# Designing a minibinder for a Glycomyces cellulose binding domain-containing protein

Target sequence: MLTQTNTDPSCGDGEEPTEPPTTTPPPTGDGCTAAVTVTGDWGSGWQGRVDVTAGASALNGWSLTWTWPASQQVTSAWNADWSQSGAAVTAADVGWNGAVAAGQSREAFGFIASGPATAPQVTCSAA

Starting binder, 90 residues: SPHRERFLRIVKGDGVRDPPLFMRAHDDALVETLERFARRGDDRAIDELIRANSRFARAWNRFTKRGMTDPDALAELIRKAEELARVAAQ

A model of the two together, with the target as the first chain:
Amino acid sequence: MLTQTNTDPSCGDGEEPTEPPTTTPPPTGDGCTAAVTVTGDWGSGWQGRVDVTAGASALNGWSLTWTWPASQQVTSAWNADWSQSGAAVTAADVGWNGAVAAGQSREAFGFIASGPATAPQVTCSAA
Amino acid sequence: SPHRERFLRIVKGDGVRDPPLFMRAHDDALVETLERFARRGDDRAIDELIRANSRFARAWNRFTKRGMTDPDALAELIRKAEELARVAAQ
């Protein structure tokens, strides 16, 4: 009995293909990820946009932290309850923008900062 | 002034109708205005706009945290929007 294993029926019960490896970065927080995009830079200051992505479960609130790599200071922010102490920044949703459907992203909030226009590594936690 | 009108969308009810769309439009207007002031070297207008935007942002957060139905919070938000718009028109 040789070579009996190469006959495949044409029936449609083939396996679902496994999704290829994701190009999305692994989550850096508890149940969500977040990223900063530099959206404007006028020399003496710059604007960032923070996007939040829900993991496998929907978010009903989010909390973010990051540490500035240099001398950045948040001078203004909107759509977040935020603070900065030294290089450490914290931000949380303000209610209406805390819901993110599973696997989806939303624009979370915007800010203006002084110092170098550099996107930090952000840690996201579901509230 | 067209610069002014970009910051008065809340007076027209846009922020209540679609907050995510309002937020994107606000962010775009803010960057464009700050870049305009920067191109002309107007550091004082930049600082003034950032402060006016901070006051607007606090009013917006308060209004939205109250379910977008509190008339006193809305009146304050409109007042901050008008101040921001006036500064942006400089």

Every structure and every effect on binding described here is a computed prediction, not a measurement.

## D to E at position 27

Q: Binder D27, in helix 2, makes a backbone hydrogen bond to target Q47, and both rests against and hydrogen-bonds to target W78. Does the E27 design at least match the starting binder?

A: Yes, it is predicted to surpass it by far, and the mutation is kept. E27 retains those contacts and also lies against Q47. Its extra carbon probably improves the fit enough to outweigh the like charge of nearby target E107.

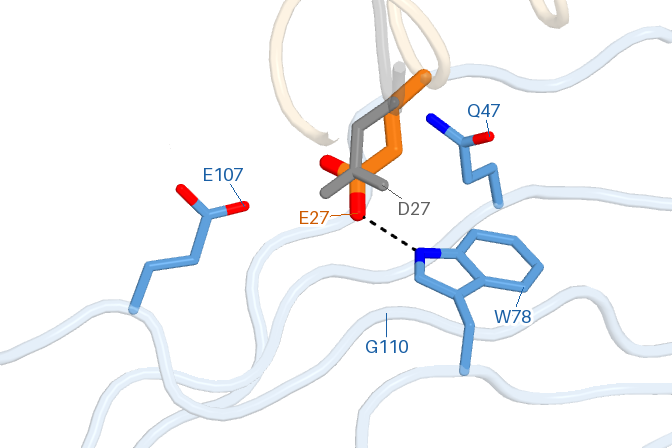
D to E at position 27 near target Q47, W78 and E107, with the old side chain gray, the new one orange and target residues blue. Throughout, dashed lines are the polar contacts of just the one model drawn; the description keeps to bonds found in a majority of the models.

## E to L at position 27

Q: Binder E27 touches and hydrogen-bonds to target Q47 and W78. Is leucine here affinity-enhancing, affinity-reducing or neutral?

A: Strongly affinity-reducing, by prediction, so E27 stays. No reliable bound arrangement emerges. A likely cause is that leucine's side chain cannot hydrogen-bond to W78.

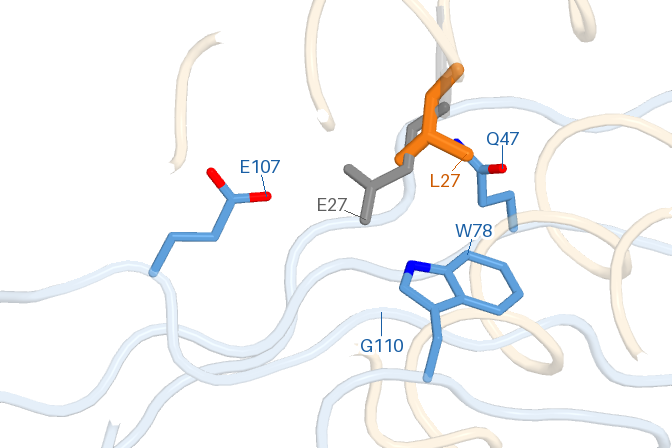
E to L at position 27, overlaid on the earlier design's pose, with target Q47 and W78.

## P to T at position 19

Q: Binder P19, in helix 2, leans on target W96. With threonine there, how well does the design bind?

A: Probably about as well as the best design so far, by prediction, and P19 remains. T19 also meets W96, which suggests that this contact does not need proline's ring.

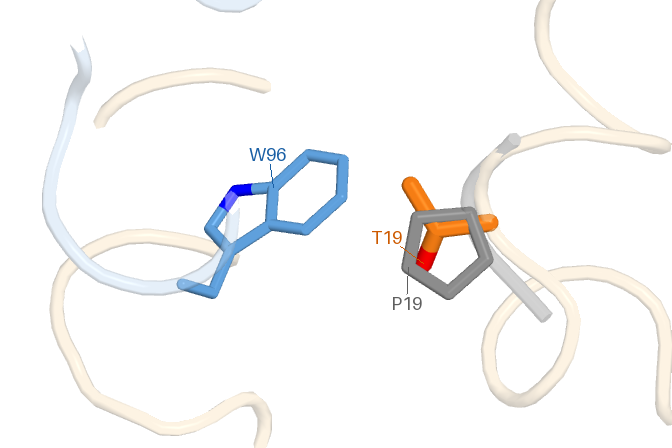
P to T at position 19 beside target W96.

## E to F at position 27

Q: Binder E27 offers target W78 both carbon contact and a hydrogen bond, and engages target Q47. Would phenylalanine strengthen the grip?

A: No, the predicted grip is much weaker, and E27 stays. F27 touches W78 but loses Q47 and the hydrogen bonds. An aromatic ring seems a poor substitute for a polar tip here.

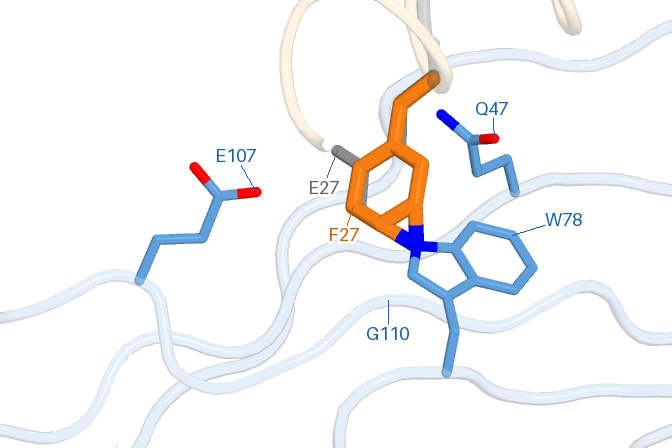
E to F at position 27 near target Q47 and W78.

## A to R at position 57

Q: Binder A57, in helix 3, sits against target W78. Suppose someone swaps in arginine: is that an upgrade?

A: No, it is a large predicted downgrade and is dropped. R57 still touches W78, but binder N61 loses that ring and its hydrogen bond to the backbone of target N79. Despite new contacts between helix 2 and target T39 and D41, the long side chain probably crowds a spot suited to alanine.

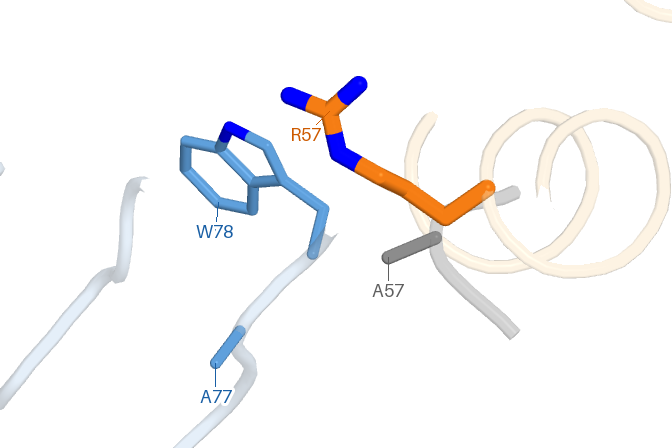
A to R at position 57 beside target A77 and W78.

## P to D at position 20 and S to T at position 54

Q: Binder P20, in helix 2, rests on target W96, while S54, in helix 3, grazes target T75 and S76. Does this design at least equal the best design so far?

A: Yes, it is predicted to surpass it, and both mutations carry forward. D20 keeps the W96 contact and adds a salt bridge to target R106, while T54 settles against S76. The charge pairing, the added methyl group or both could explain the gain.

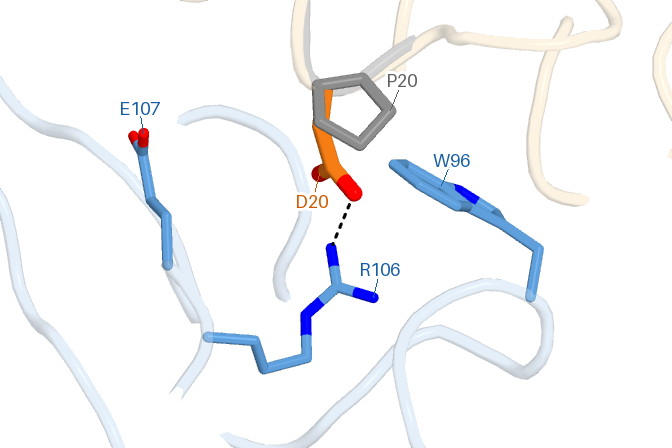
P to D at position 20 near target W96, R106 and E107.

## L to M at position 49 and K to R at position 65

Q: In helix 3, binder L49 has no lasting target contact, while K65 forms a salt bridge with target D81 and touches V94. Is this pair affinity-enhancing, affinity-reducing or neutral?

A: Neutral in the prediction, and neither is kept. M49 stays off the target. R65 loses V94 but preserves the salt bridge, so either positive side chain seems to serve.

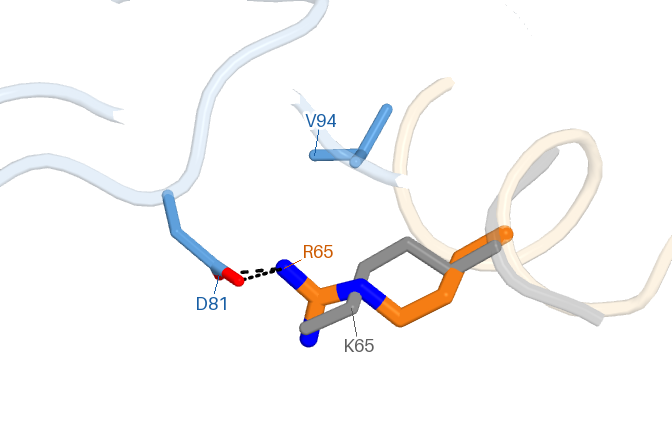
K to R at position 65 near target D81 and V94.

## M to E at position 23

Q: Binder M23, in helix 2, now lies against target W78. With glutamate there, how well does the design bind?

A: The prediction is about as well as before, so M23 stays. E23 leaves W78, hydrogen-bonds to target N79 and presses against the like-charged target E107. Other contacts shift too, and gains and losses may cancel.

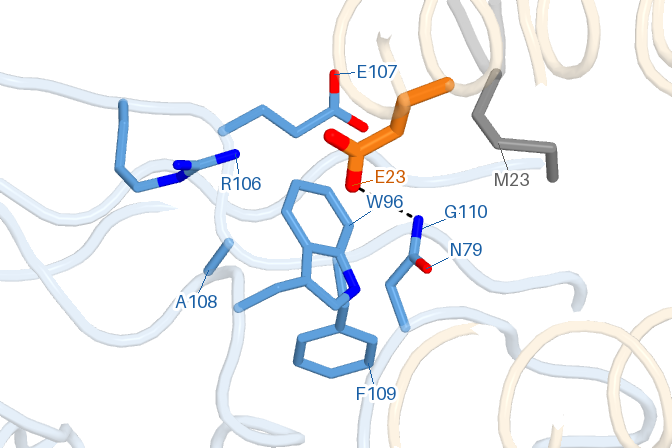
M to E at position 23 near target N79, E107 and F109.

## M to Q at position 23 and K to R at position 65

Q: Binder M23 touches target W78, and K65 meets target D81 and V94. Would these mutations strengthen the grip?

A: No, predicted binding stays roughly where it is, and neither is adopted. Q23 hydrogen-bonds to target E107, and R65 keeps both of lysine's partners. As with E23, binder L30 picks up W78, perhaps covering for the methionine.

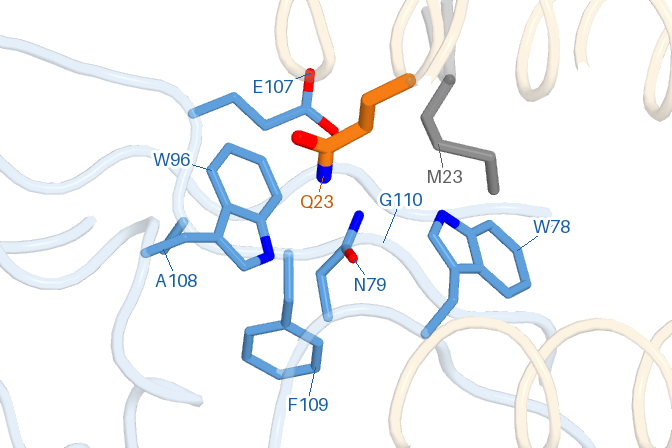
M to Q at position 23 near target W78, N79 and E107.

## R to S at position 24

Q: Binder R24, in helix 2, forms a salt bridge with target E107 and lies against the positive target R49. Would swapping in serine be an upgrade?

A: No, the prediction is more of a wash, and R24 remains. S24 makes no lasting contact with the target. Relief from repulsion by R49 may offset the lost salt bridge.

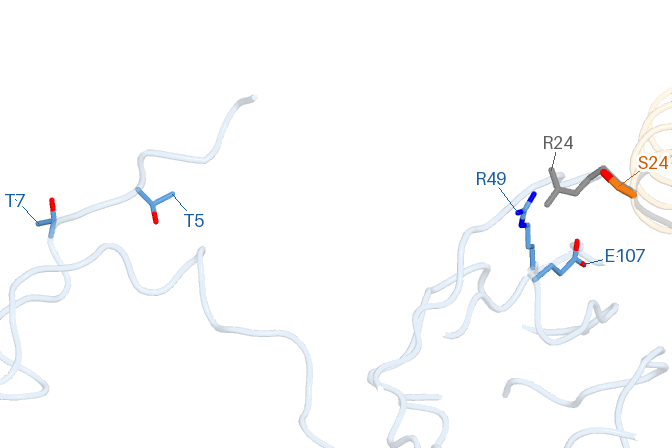
R to S at position 24 near target R49 and E107.

## L to V at position 21 and E to D at position 27

Q: Binder L21, in helix 2, has no consistent target partner, while E27 lies against target Q47 and W78. Does this design at least match the best design so far?

A: No, it is predicted to fall short and is dropped. V21 stays clear of the target. D27 keeps the hydrogen bonds but no longer rests against Q47. The shorter acid is the likely cause, since this reverses the first mutation.

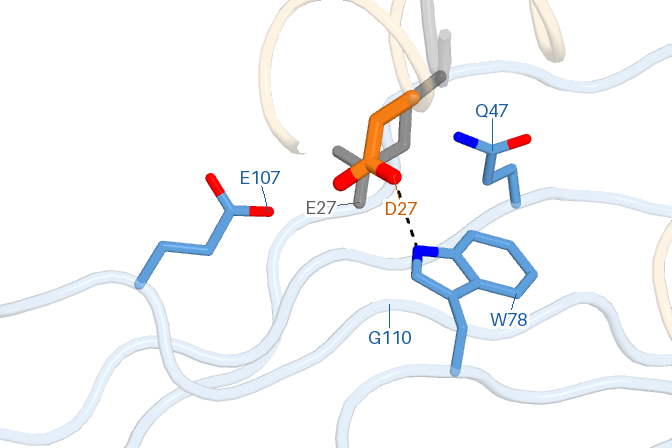
E to D at position 27 near target Q47, W78 and E107.

## L to D at position 30 and N to F at position 61

Q: Binder L30, in helix 2, touches target I112. N61, in helix 3, meets target W78 and hydrogen-bonds to the backbone of N79 and A80. Is this pair affinity-enhancing, affinity-reducing or neutral?

A: It is predicted to be strongly affinity-reducing, and both are discarded. The binder finds no dependable placement. Aspartate would put charge against a hydrophobic surface, and phenylalanine adds bulk without hydrogen bonds. Either or both could be responsible.

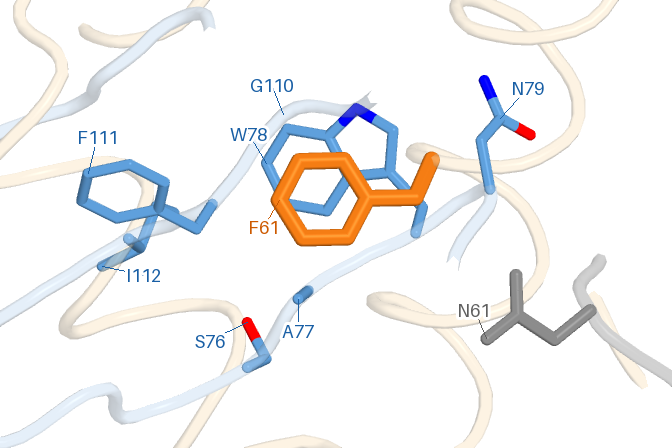
N to F at position 61, overlaid on the earlier design's pose, with target W78 and N79.

## L to I at position 21 and E to W at position 27

Q: Binder L21 is off the interface, and E27 hydrogen-bonds to target Q47 and W78. After these mutations, how well does the design bind?

A: Far less well, by prediction, so neither is kept. I21 remains off the interface. W27 spreads over target Q47, W78 and G110 without the hydrogen bonds. As with L27 and F27, hydrophobic contact apparently cannot replace the acid.

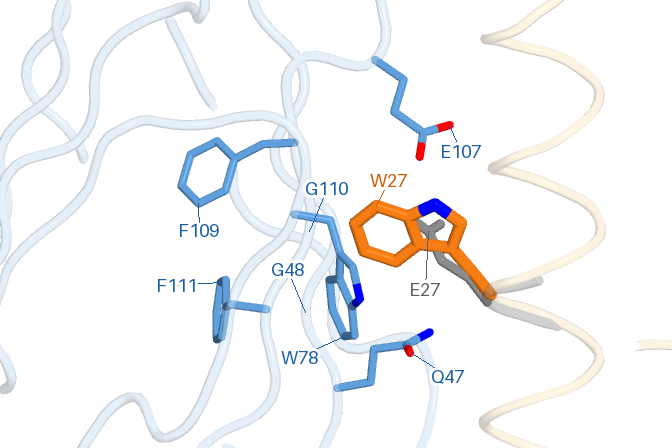
E to W at position 27 near target Q47, W78 and G110.

## P to S at position 2 and L to E at position 21

Q: Neither binder P2, in helix 1, nor L21 makes lasting contact with the target. Would these mutations strengthen the grip?

A: No, predicted binding is about the same, and the best design so far stands. S2 and E21 also lack target partners, which probably explains their tolerance.

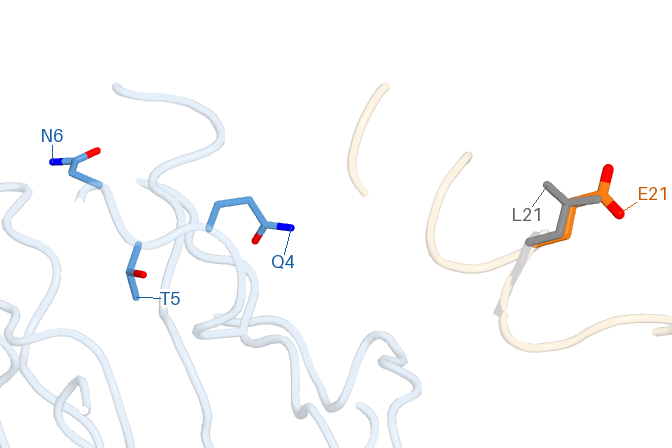
L to E at position 21 with target Q4, T5 and N6.

## V to A at position 31

Q: Binder V31, in helix 2, nestles against target G40 and Q47. Suppose alanine takes its place: is that an upgrade?

A: No, it is a predicted downgrade, and V31 stays. A31 only brushes target T39, G40 and Q47, and binder E27 no longer rests against Q47. Alanine seems too small to fill the space over the glycine.

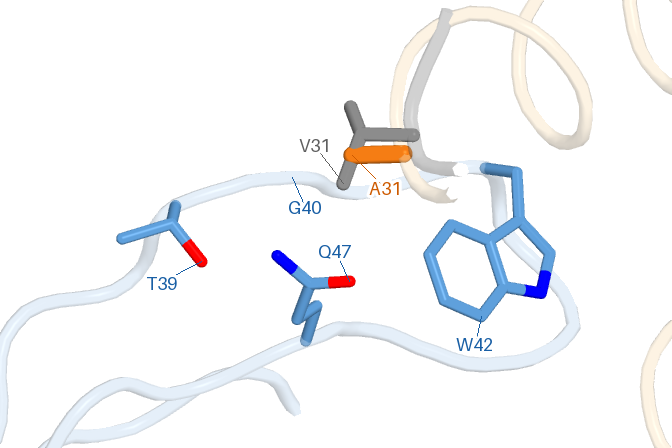
V to A at position 31 near target T39, G40 and Q47.

## R to I at position 24 and N to H at position 61

Q: Binder R24 meets target E107 and R49, while N61 touches target W78 and hydrogen-bonds to the backbone of N79 and A80. Does this design at least equal the best design so far?

A: Yes, it is predicted to match it, though neither mutation is adopted. I24 skims E107, and H61 gives up asparagine's contacts for target V94. Those hydrogen bonds appear dispensable in this pairing, but the contacts do not explain why.

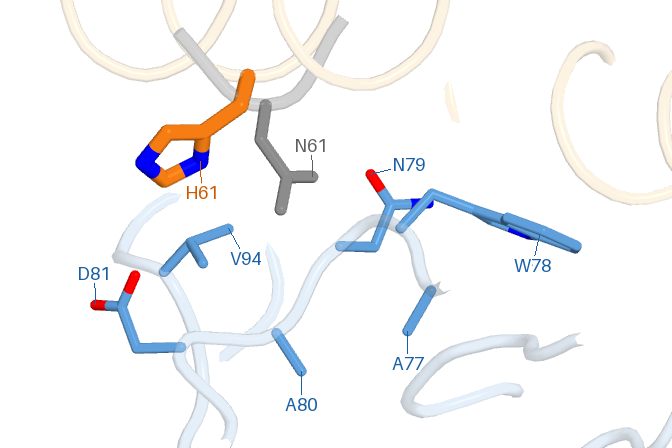
N to H at position 61 near target W78, N79, A80 and V94.

## L to D at position 21 and V to I at position 31

Q: Binder L21 has no target partner, and V31 sits against target G40 and Q47. Is this pair affinity-enhancing, affinity-reducing or neutral?

A: Affinity-reducing in the prediction, so both are dropped. D21 stays off the target. I31 additionally reaches target T39, but binder E27 stops resting against Q47, as with A31. Isoleucine may be too large, although an effect of D21 cannot be excluded.

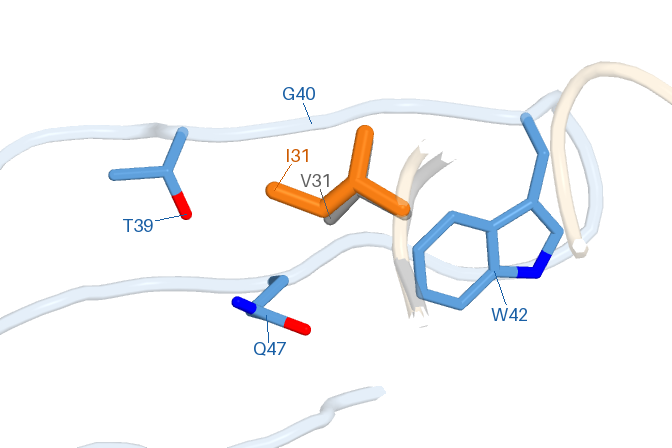
V to I at position 31 near target T39, G40 and Q47.

## D to L at position 20 and A to R at position 57

Q: Binder D20 touches target W96 and pairs with R106, while A57 sits against target W78. After these mutations, how well does the design bind?

A: Much less well, by prediction, and neither is kept. L20 retains W96 but loses the salt bridge. R57 touches W78, and binder N61 trades a hydrogen bond to the backbone of target A80 for one to A77. R57 alone causes a large predicted loss in an earlier design, so the share due to L20 is unclear.

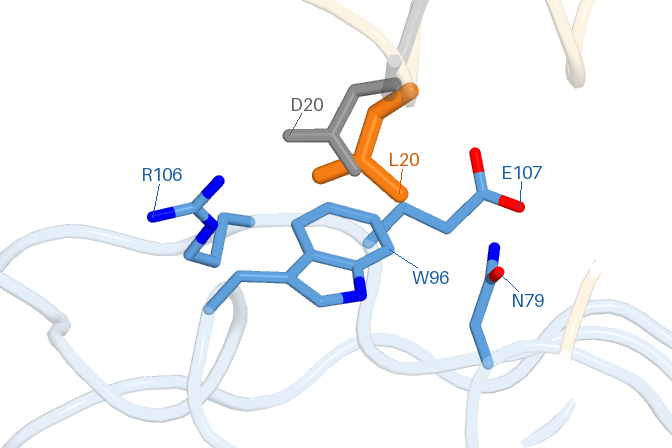
D to L at position 20 near target W96 and R106.

## The final design

The best design overall carries P to D at position 20, D to E at position 27 and S to T at position 54. It is predicted to bind far better than the starting binder, with a confidently modelled interface.

Final sequence: SPHRERFLRIVKGDGVRDPDLFMRAHEDALVETLERFARRGDDRAIDELIRANTRFARAWNRFTKRGMTDPDALAELIRKAEELARVAAQ

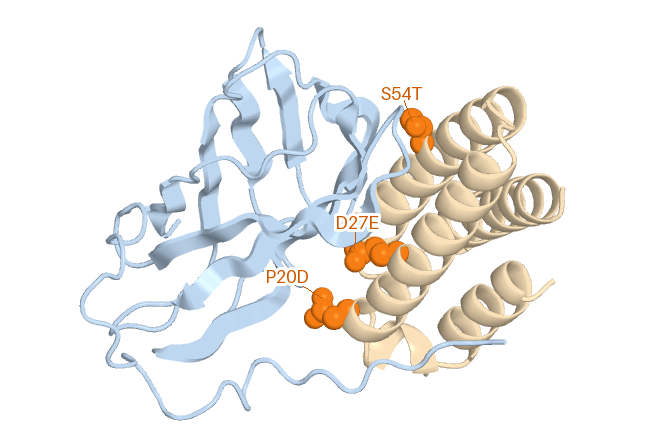
The final complex, with the target pale blue, the binder pale orange and side chains that differ from the start as orange spheres.

## What this target wants

The predictions favor binder helices 2 and 3 closing around target W78. Binder position 27 does best with glutamate, which hydrogen-bonds to W78 and is long enough to lie against target Q47. Aspartate does less well, and hydrophobic replacements do far worse. Alanine is favored over arginine at binder position 57, and valine appears the right size at position 31, over target G40.

The predictions also favor D20 and T54 as a pair, facing target R106 and S76. Binder L30 covers target I112 and N61 meets the target backbone, and replacing them together with aspartate and phenylalanine is best avoided. Either lysine or arginine at binder position 65 pairs with target D81.

Binder L34, A38 and I50 against target W42, W60 at target N79, and T64 and M68 at target W96 complete the modelled interface, though none is tested. Binder positions 2, 19, 21, 23, 24 and 49 each accept some substitution with little predicted change.